Mutations in a minibinder against a Bacillales endonuclease/exonuclease/phosphatase family protein

The starting design was a helical, 80-residue minibinder that lay across the strands and neighbouring loops of an endonuclease/exonuclease/phosphatase family protein from Bacillales.

Target sequence, possibly one domain of the protein: MKFSIMTFNIHHGKGRDRRVDLGRTAGVIAQSGCDIIGLNEVDRHFSNRSDYEDQIGRLAEQLNMHYAYCPSLSLSSGDSSEKRQYGNALLTRFPIKKERHHSFNFVKGLIEGRSLLEADVRIGDRLFRVFVTHLSLNPWLHGKQTDFLKDDKIPKLKVVLGFCQQSDDGFRSRP

Starting binder sequence: MKKKKFVDALTRLAKLVDDPESKKAERDLRKEFKEGKITPEQARVGAIILAMYRLQLNQAKGTGMSFEETVELLNKIVDM

Here is the predicted structure of the unmutated complex.
């Protein structure tokens, strides 16, 4: 079985025109034809920069996809029960069977302040473990990341898939 | 997670790319695990993040372990 993966840093939906437009963001994802999309810099009720919208809920609804969300930052909103968040997300047309959130503030440097979204995604009769994180690499390495999955229209590699079924060939050989 | 399996996995990660920043992160992760400052699950997640980082470096620079070897190592870490 073959499936395609994309990562996409959406910058809270902001385009080059400095406008937040989730419809445009959803359009890019839809045109990619990818089955599993790892997203970075996704706002959820975060601030007026994104009109306090639930961006992952909006994208999932528009694309008719399942989603998972792992905040990298979560702030109280005073008297509101809703948290102001931004973080990593997963969109997929496949069922998500389990979702786990991890945050790291205890190892300085490369992995300090990171969040890792881990999800078990059912594809056919197999479970695949998908990871989404956002790495802060030096500027040279950051530029090179975008070339890793260019042929799949993935702007950055932020997704690593685990193999819950112990099969090793699903998408590592992605054309 | 067995301490030996974790140390062996980190040793293999250190061979992927000769990168000082990721080597320091690996040493710090190993130290905090040995000192009991992080749980085995936290150590596992840290190792996954390091593997993802080195996979990106390996693809960008074309050095060290192959893509397939890196993903194989990552799968073993995930299963610990």
């Amino acid at each position: 079985m073959k499936f395609s993966i994309m990562t996409f840093n959406i910058h809270h939906g902001k385009g080059r025109d400095r406008r937040v437009d989730l419809g445009r963001t959803a359009g890019v994802i839809a045109q990619s034809g990818c089955d599993i999309i790892g997203l970075n810099e996704v706002d959820r009720h975060f601030s007026n920069r994104s009109d306090y919208e639930d961006q992952i809920g909006r994208l999932a609804e528009q694309l008719n996809m399942h989603y998972a969300y792992c905040p990298s930052l979560s702030l109280s909103s005073g008297d509101s029960s809703e948290k102001r968040q931004y973080g990593n997300a997963l969109l997929t047309r496949f069922p998500i069977k389990k979702e786990r959130h991890h945050s790291f503030n205890f190892v300085k440097g490369l992995i300090e302040g990171r969040s890792l979204l881990e999800a078990d995604v059912r594809i056919g009769d197999r479970l695949f473990r998908v990871f989404v994180t956002h790495l802060s690499l030096n500027p040279w390495l950051h530029g090179k990341q975008t070339d890793f999955l260019k042929d799949d229209k993935i702007p950055k590699l932020k997704v690593v898939l685990g193999f819950c079924q112990q099969s090793d060939d699903g998408f590592r050989s992605r054309p | 997670m067995k301490k030996k399996k974790f140390v062996d996995a980190l040793t293999r990660l250190a061979k992927l790319v000769d990168d000082p920043e990721s080597k320091k992160a690996e040493r710090d992760l190993r130290k905090e695990f040995k000192e009991g400052k992080i749980t085995p699950e936290q150590a596992r997640v840290g190792a996954i993040i390091l593997a993802m980082y080195r996979l990106q470096l390996n693809q960008a620079k074309g050095t060290g372990m192959s893509f397939e070897e890196t993903v194989e190592l990552l799968n073993k870490i995930v299963d610990m």

The binder's third helix supplied most of the interface. Its Val45, Ile48, Ile49 and Met52 covered a hydrophobic surface including target Phe104, Leu116 and Phe131, while its Arg44 formed a salt bridge with target Glu118. On the fourth helix, the backbone of binder Val78 hydrogen-bonded to target Arg129. All structures and outcomes here were computed, and experiments might show different effects on binding. Each round mutated the template, meaning the best binder so far.

In round 1, I38E+Q56D+F67E was predicted to bind worse than the starting design. Binder Ile38 had rested on target Phe106, Gln56 had grazed target Leu135 and Leu137, and Phe67 had made no steady contact. The variant could not be placed reliably. Acidic groups may have suited these nonpolar surroundings poorly, but no single mutation could be blamed.

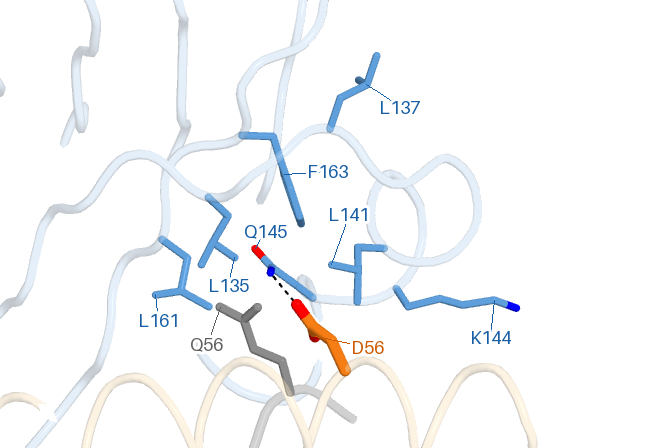
Q56D near target Leu135, Leu137 and Leu141, with the old side chain gray, the new one orange and target residues blue. Throughout, dashed lines are the polar contacts of just the one model drawn; the text counts only contacts that most of the models share.

Q56E+E72Q, in round 2, left predicted binding about the same. The pose shifted, yet binder Glu56 still only brushed target Leu135 and Leu137, now along with Leu141. Binder position 72 had no stable partner as either acid or amide. The template was retained.

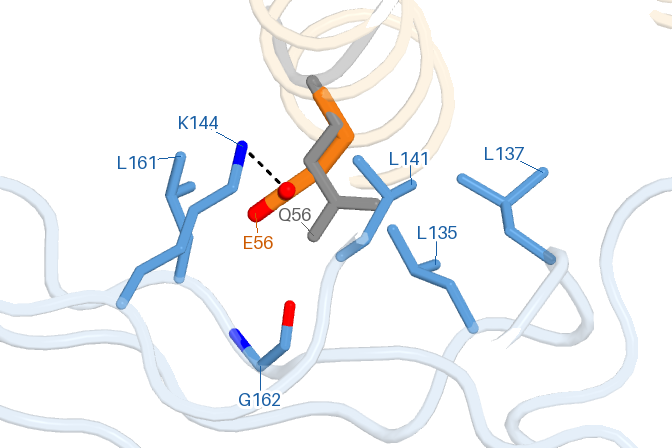
Q56E near target Leu135, Leu137 and Leu141, with the old binder overlaid on the new pose.

Round 3 tested A25I+E68D, which was roughly level with the template by the score. Although the binder moved, its larger Ile25 lay against target Leu110 as alanine had, and position 68 stayed out of contact. The added bulk found no new partner, and neither mutation was kept.

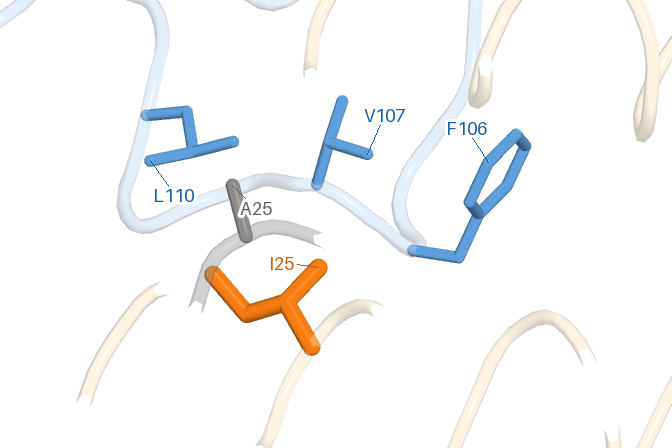
A25I beside target Phe106, Val107 and Leu110.

In round 4, L57A+A60L brought no appreciable predicted change. Binder position 57 gave up its contact with target Leu141, and the new Leu60, about one helical turn along, took it over. One leucine plausibly compensated for the other. The starting design remained the template.

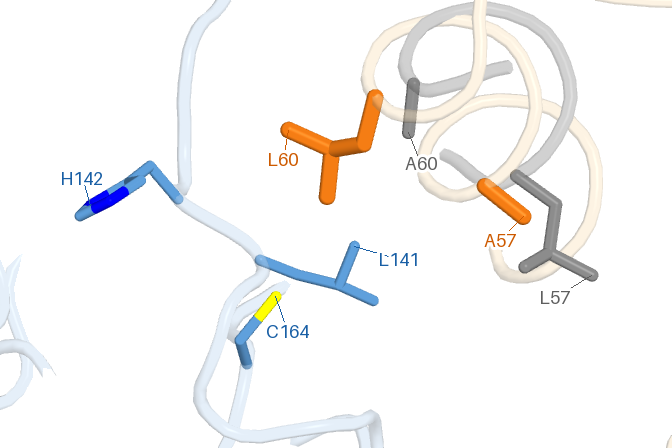
L57A+A60L near target Leu141 and His142, with the old binder overlaid on the new pose.

L29Q+I38W+Q42Y+Q56Y produced a large predicted loss in round 5. Binder Ile38 and Gln42 had both leaned on target Phe106, whereas Gln56 had been marginal and Leu29 unengaged. The bulky aromatic replacements may have crowded the interface, but there was no trustworthy pose in which to check this.

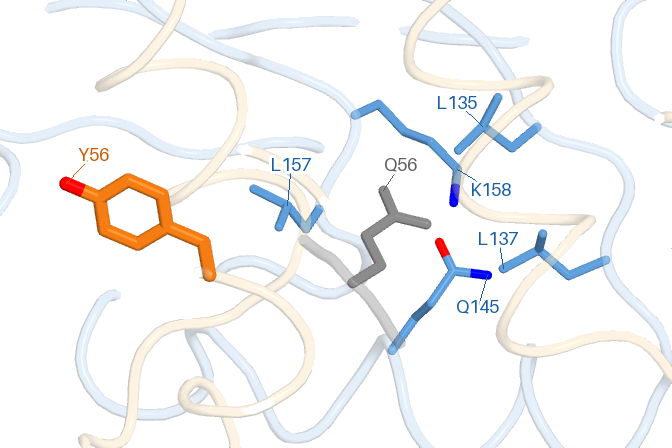
Q56Y near target Leu135 and Leu137, with the variant overlaid on the earlier design's pose.

Round 6 introduced E21V+V78A and gave a predicted gain. Binder Ala78 kept the backbone hydrogen bond to target Arg129 and the contact with target Phe131, but no longer pressed against that arginine. Binder Asp79 gained a salt bridge to it, perhaps because the smaller neighbour left room, and binder Gln56 settled against target Leu135. Binder Val21 only skimmed target Gly109 and Leu110, though its contribution was not isolated. This variant became the template.

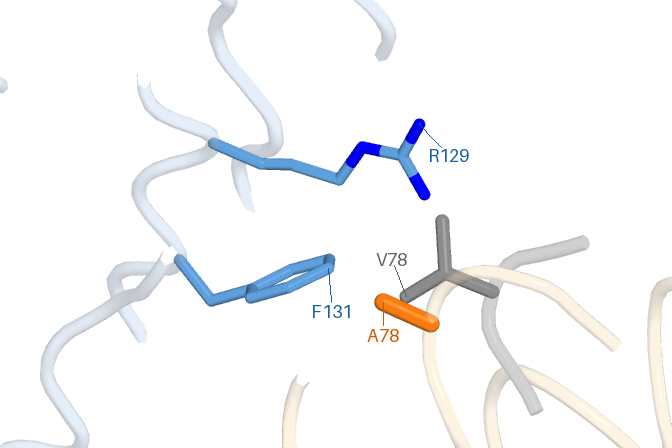
V78A beside target Arg129 and Phe131.

With Q56A+E72D in round 7, predicted binding was essentially unchanged. Binder Gln56 had lain against target Leu135 and Leu137, while alanine scarcely reached the former. Binder position 72 again had no steady partner. The glutamine's contacts therefore seemed dispensable, but the template stayed as it was.

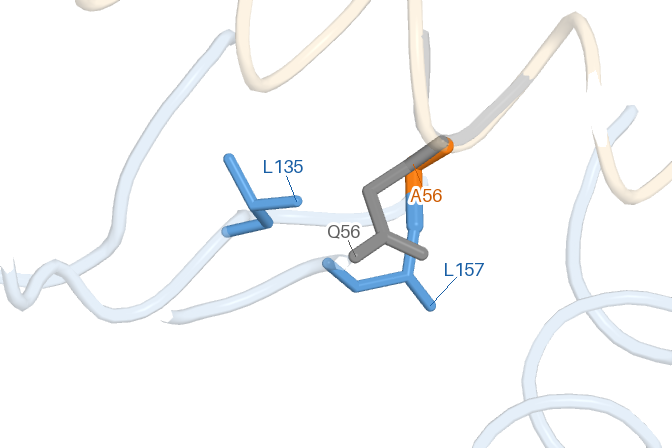
Q56A near target Leu135 and Leu157, with the old binder overlaid on the new pose.

The round 8 variant, F6M+V21K+E41Q+V71M, was superior by the score. Binder Glu41 had sat near the like charge of target Glu118, and neutral Gln41, lightly touching target His102, presumably relieved that repulsion. Binder position 71 traded packing against target Leu157 for a glancing contact with target Val159, while binder Lys21 was peripheral and Met6 unengaged. Binder Ile48 gained target Leu116, and Ile49 lost target Val107 and Leu110. All four mutations were carried forward, their separate effects unresolved.

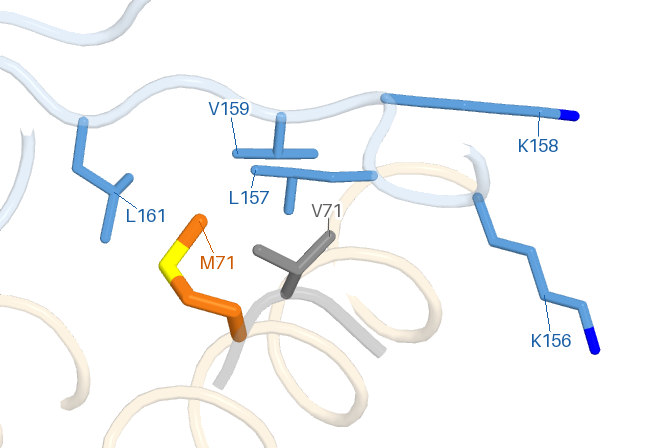
V71M near target Leu157, Val159 and Leu161.

In round 9, Q42I+L50A+Q59L+A78H was predicted to bind far worse. Binder Gln42, Leu50 and Gln59 had contacted target Phe106, Ile111 and Leu141, respectively, and Ala78 had fitted against target Arg129 and Phe131. Shortening the leucine may have removed useful packing, and histidine may have been too large for the alanine's site. Without a dependable pose, both explanations remained tentative.

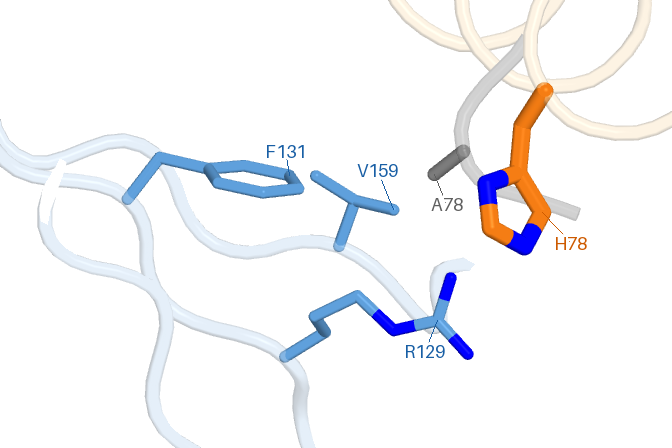
A78H near target Arg129, Phe131 and Val159, with the variant overlaid on the earlier design's pose.

V17I+E32D+I49V yielded a predicted gain in round 10. The smaller binder Val49 met target Phe104, where isoleucine had met target Ile111 and Leu116. Binder Val45, Leu55 and Leu74 picked up target Phe106, Leu161 and Val159, respectively, suggesting that the helices had seated more closely. Neither Ile17 nor Asp32 of the binder held a steady contact, although indirect effects were possible. The three mutations entered the template together.

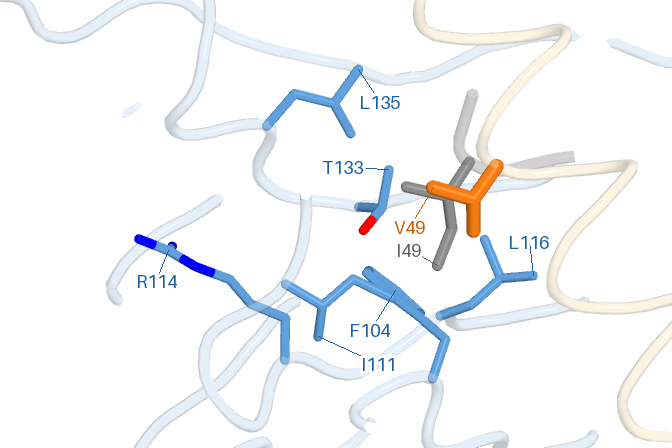
I49V among target Phe104, Ile111 and Leu116.

Round 11 combined Y53K+R54S+Q56A+L57I, and the result was predicted to bind better. Binder Lys53 kept tyrosine's contacts with target Leu135 and Leu137 and added target Leu110, probably through the flexible hydrocarbon portion of its side chain. Binder position 56 switched from target Phe163 to Leu141, Ile57 reached target Leu137, and position 54 remained unengaged. Binder Val49 gained target Leu116 as Val45 lost target Phe104. The set appeared to suit this leucine-rich patch and was adopted.

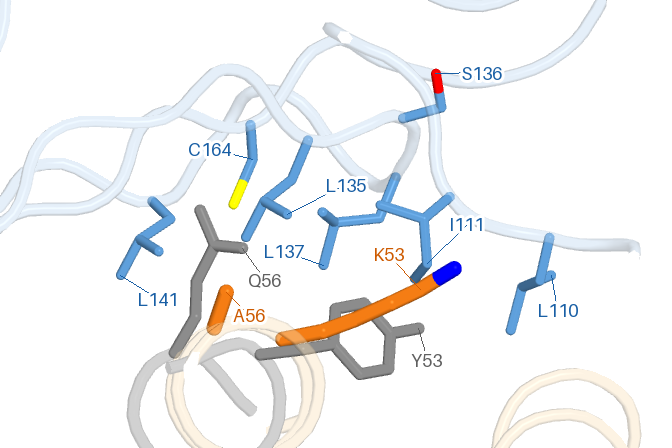
Y53K+Q56A near target Leu110, Leu135, Leu137 and Leu141.

In round 12, D19Y+S22L+A78D proved far inferior by the score. Binder Asp78 formed a salt bridge with target Arg129 but approached the like charge of target Glu118. Alanine's backbone hydrogen bond and its contact with target Phe131 disappeared, as did the salt bridge from binder Asp79. Since binder Tyr19 was unengaged and Leu22 only grazed target Leu110, disruption around position 78 seemed the likeliest cause.

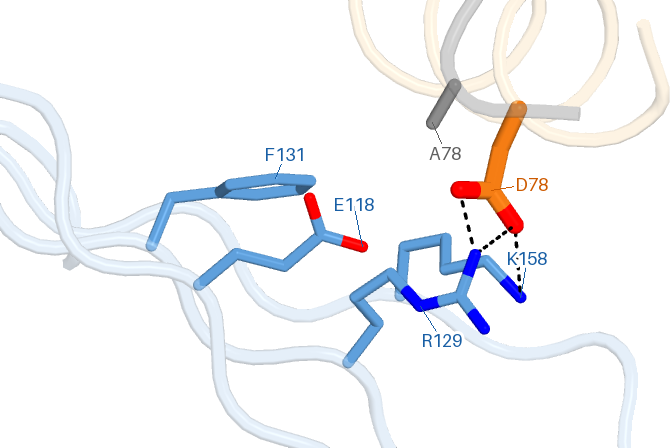
A78D beside target Glu118, Arg129 and Phe131.

G46P+K53F led to a large predicted loss in round 13. Binder Phe53 retained only target Leu135 from lysine's partners. In a shifted pose, binder Pro46, Ala25 and Leu50 met target Phe106, while binder Gln42 lost it. Binder Val49 left target Leu116, and a salt bridge between binder Asp32 and target Lys108 broke. Proline lacks a backbone amide hydrogen and may have distorted the third helix, though it was not tested alone.

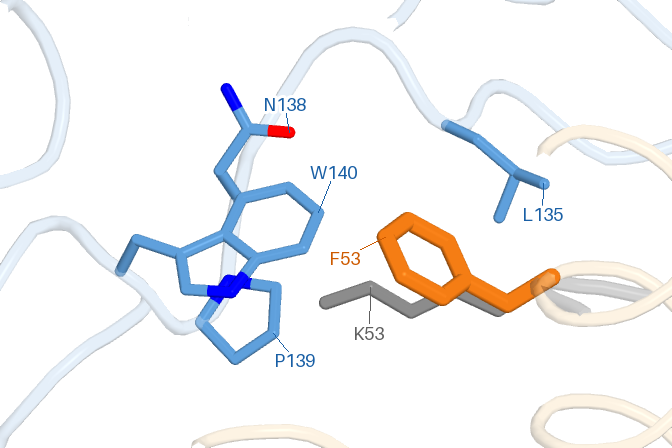
K53F near target Leu135 and Trp140, with the old binder overlaid on the new pose.

The round 14 pair, A25F+L29F, was predicted to bind worse. Binder Phe25 lay against target Val107 and Leu110, where alanine had made only faint contacts, and position 29 moved from target Phe106 to Val107. Binder Val45 regained target Phe104, but Asp32 lost its salt bridge to target Lys108, and binder Arg44 neared the like charge of target Arg100. The added packing apparently did not offset these electrostatic costs, and the template stood.

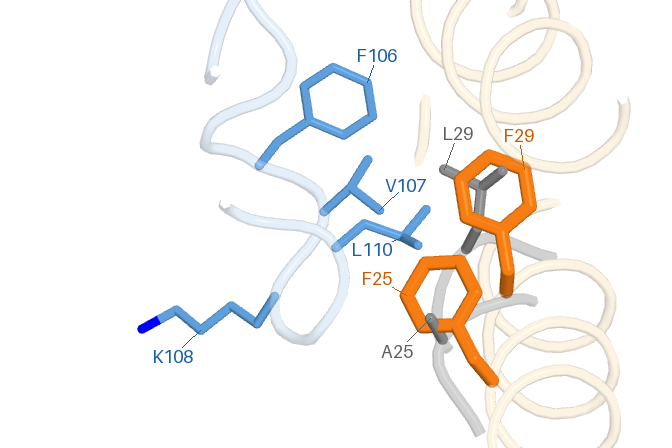
A25F+L29F beside target Phe106, Val107, Lys108 and Leu110.

In round 15, K2D+G64T was superior to the template by the score and replaced it. Both positions lay in binder loops and had no steady target contact before or after mutation, so the contacts did not explain the predicted gain.

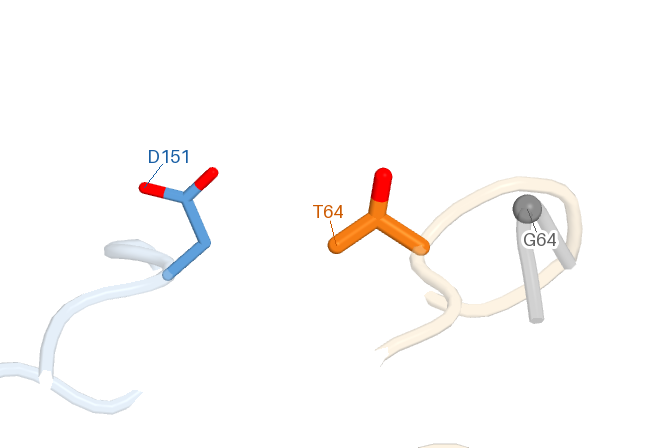
G64T with target Asp151, the old binder overlaid on the new pose.

The round 15 design was the best overall and was predicted to bind far better than the start. It accumulated the mutations of rounds 6, 8, 10, 11 and 15, with lysine superseding valine at binder position 21.

Final binder sequence: MDKKKMVDALTRLAKLIDDPKSKKAERDLRKDFKEGKITPQQARVGAIVLAMKSLAINQAKGTTMSFEETMELLNKIADM

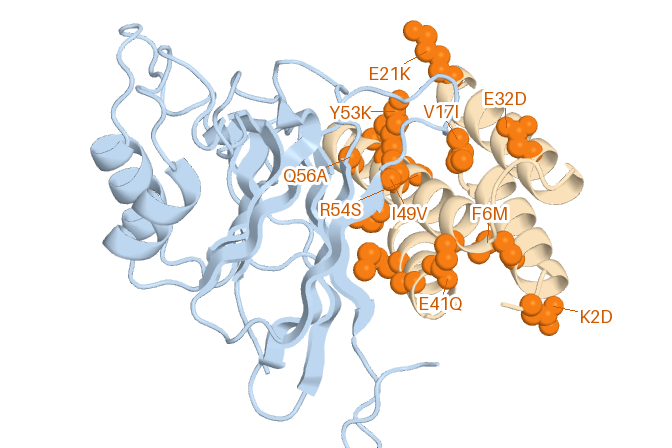
The whole final complex, with the target pale blue, the binder pale orange and side chains that differ from the start as orange spheres.

Taken together, the predictions favored a binder whose third helix presented aliphatic side chains, Val45, Ile48, Val49 and Met52, to the surface around target Phe104, Phe106, Leu116 and Phe131. Further along, they favored a long, flexible Lys53, a small Ala56 and hydrophobic Leu50 and Ile57 against the patch of target Leu110, Leu135 and Leu137. Binder Leu29 and Gln42 also covered target Phe106. Salt bridges bordered this core, from binder Asp32, Arg44 and Asp79 to target Lys108, Glu118 and Arg129, respectively. The preferred designs had a neutral residue at binder position 41 and a small nonpolar one at 78, with its backbone bonded to target Arg129.

The predictions argued against proline within the third helix, aspartate or histidine at binder position 78, paired aromatics at 25 and 29, and replacement of binder Ile38 or Gln42. Because mutations always came in groups, each of these preferences was an inference from combinations.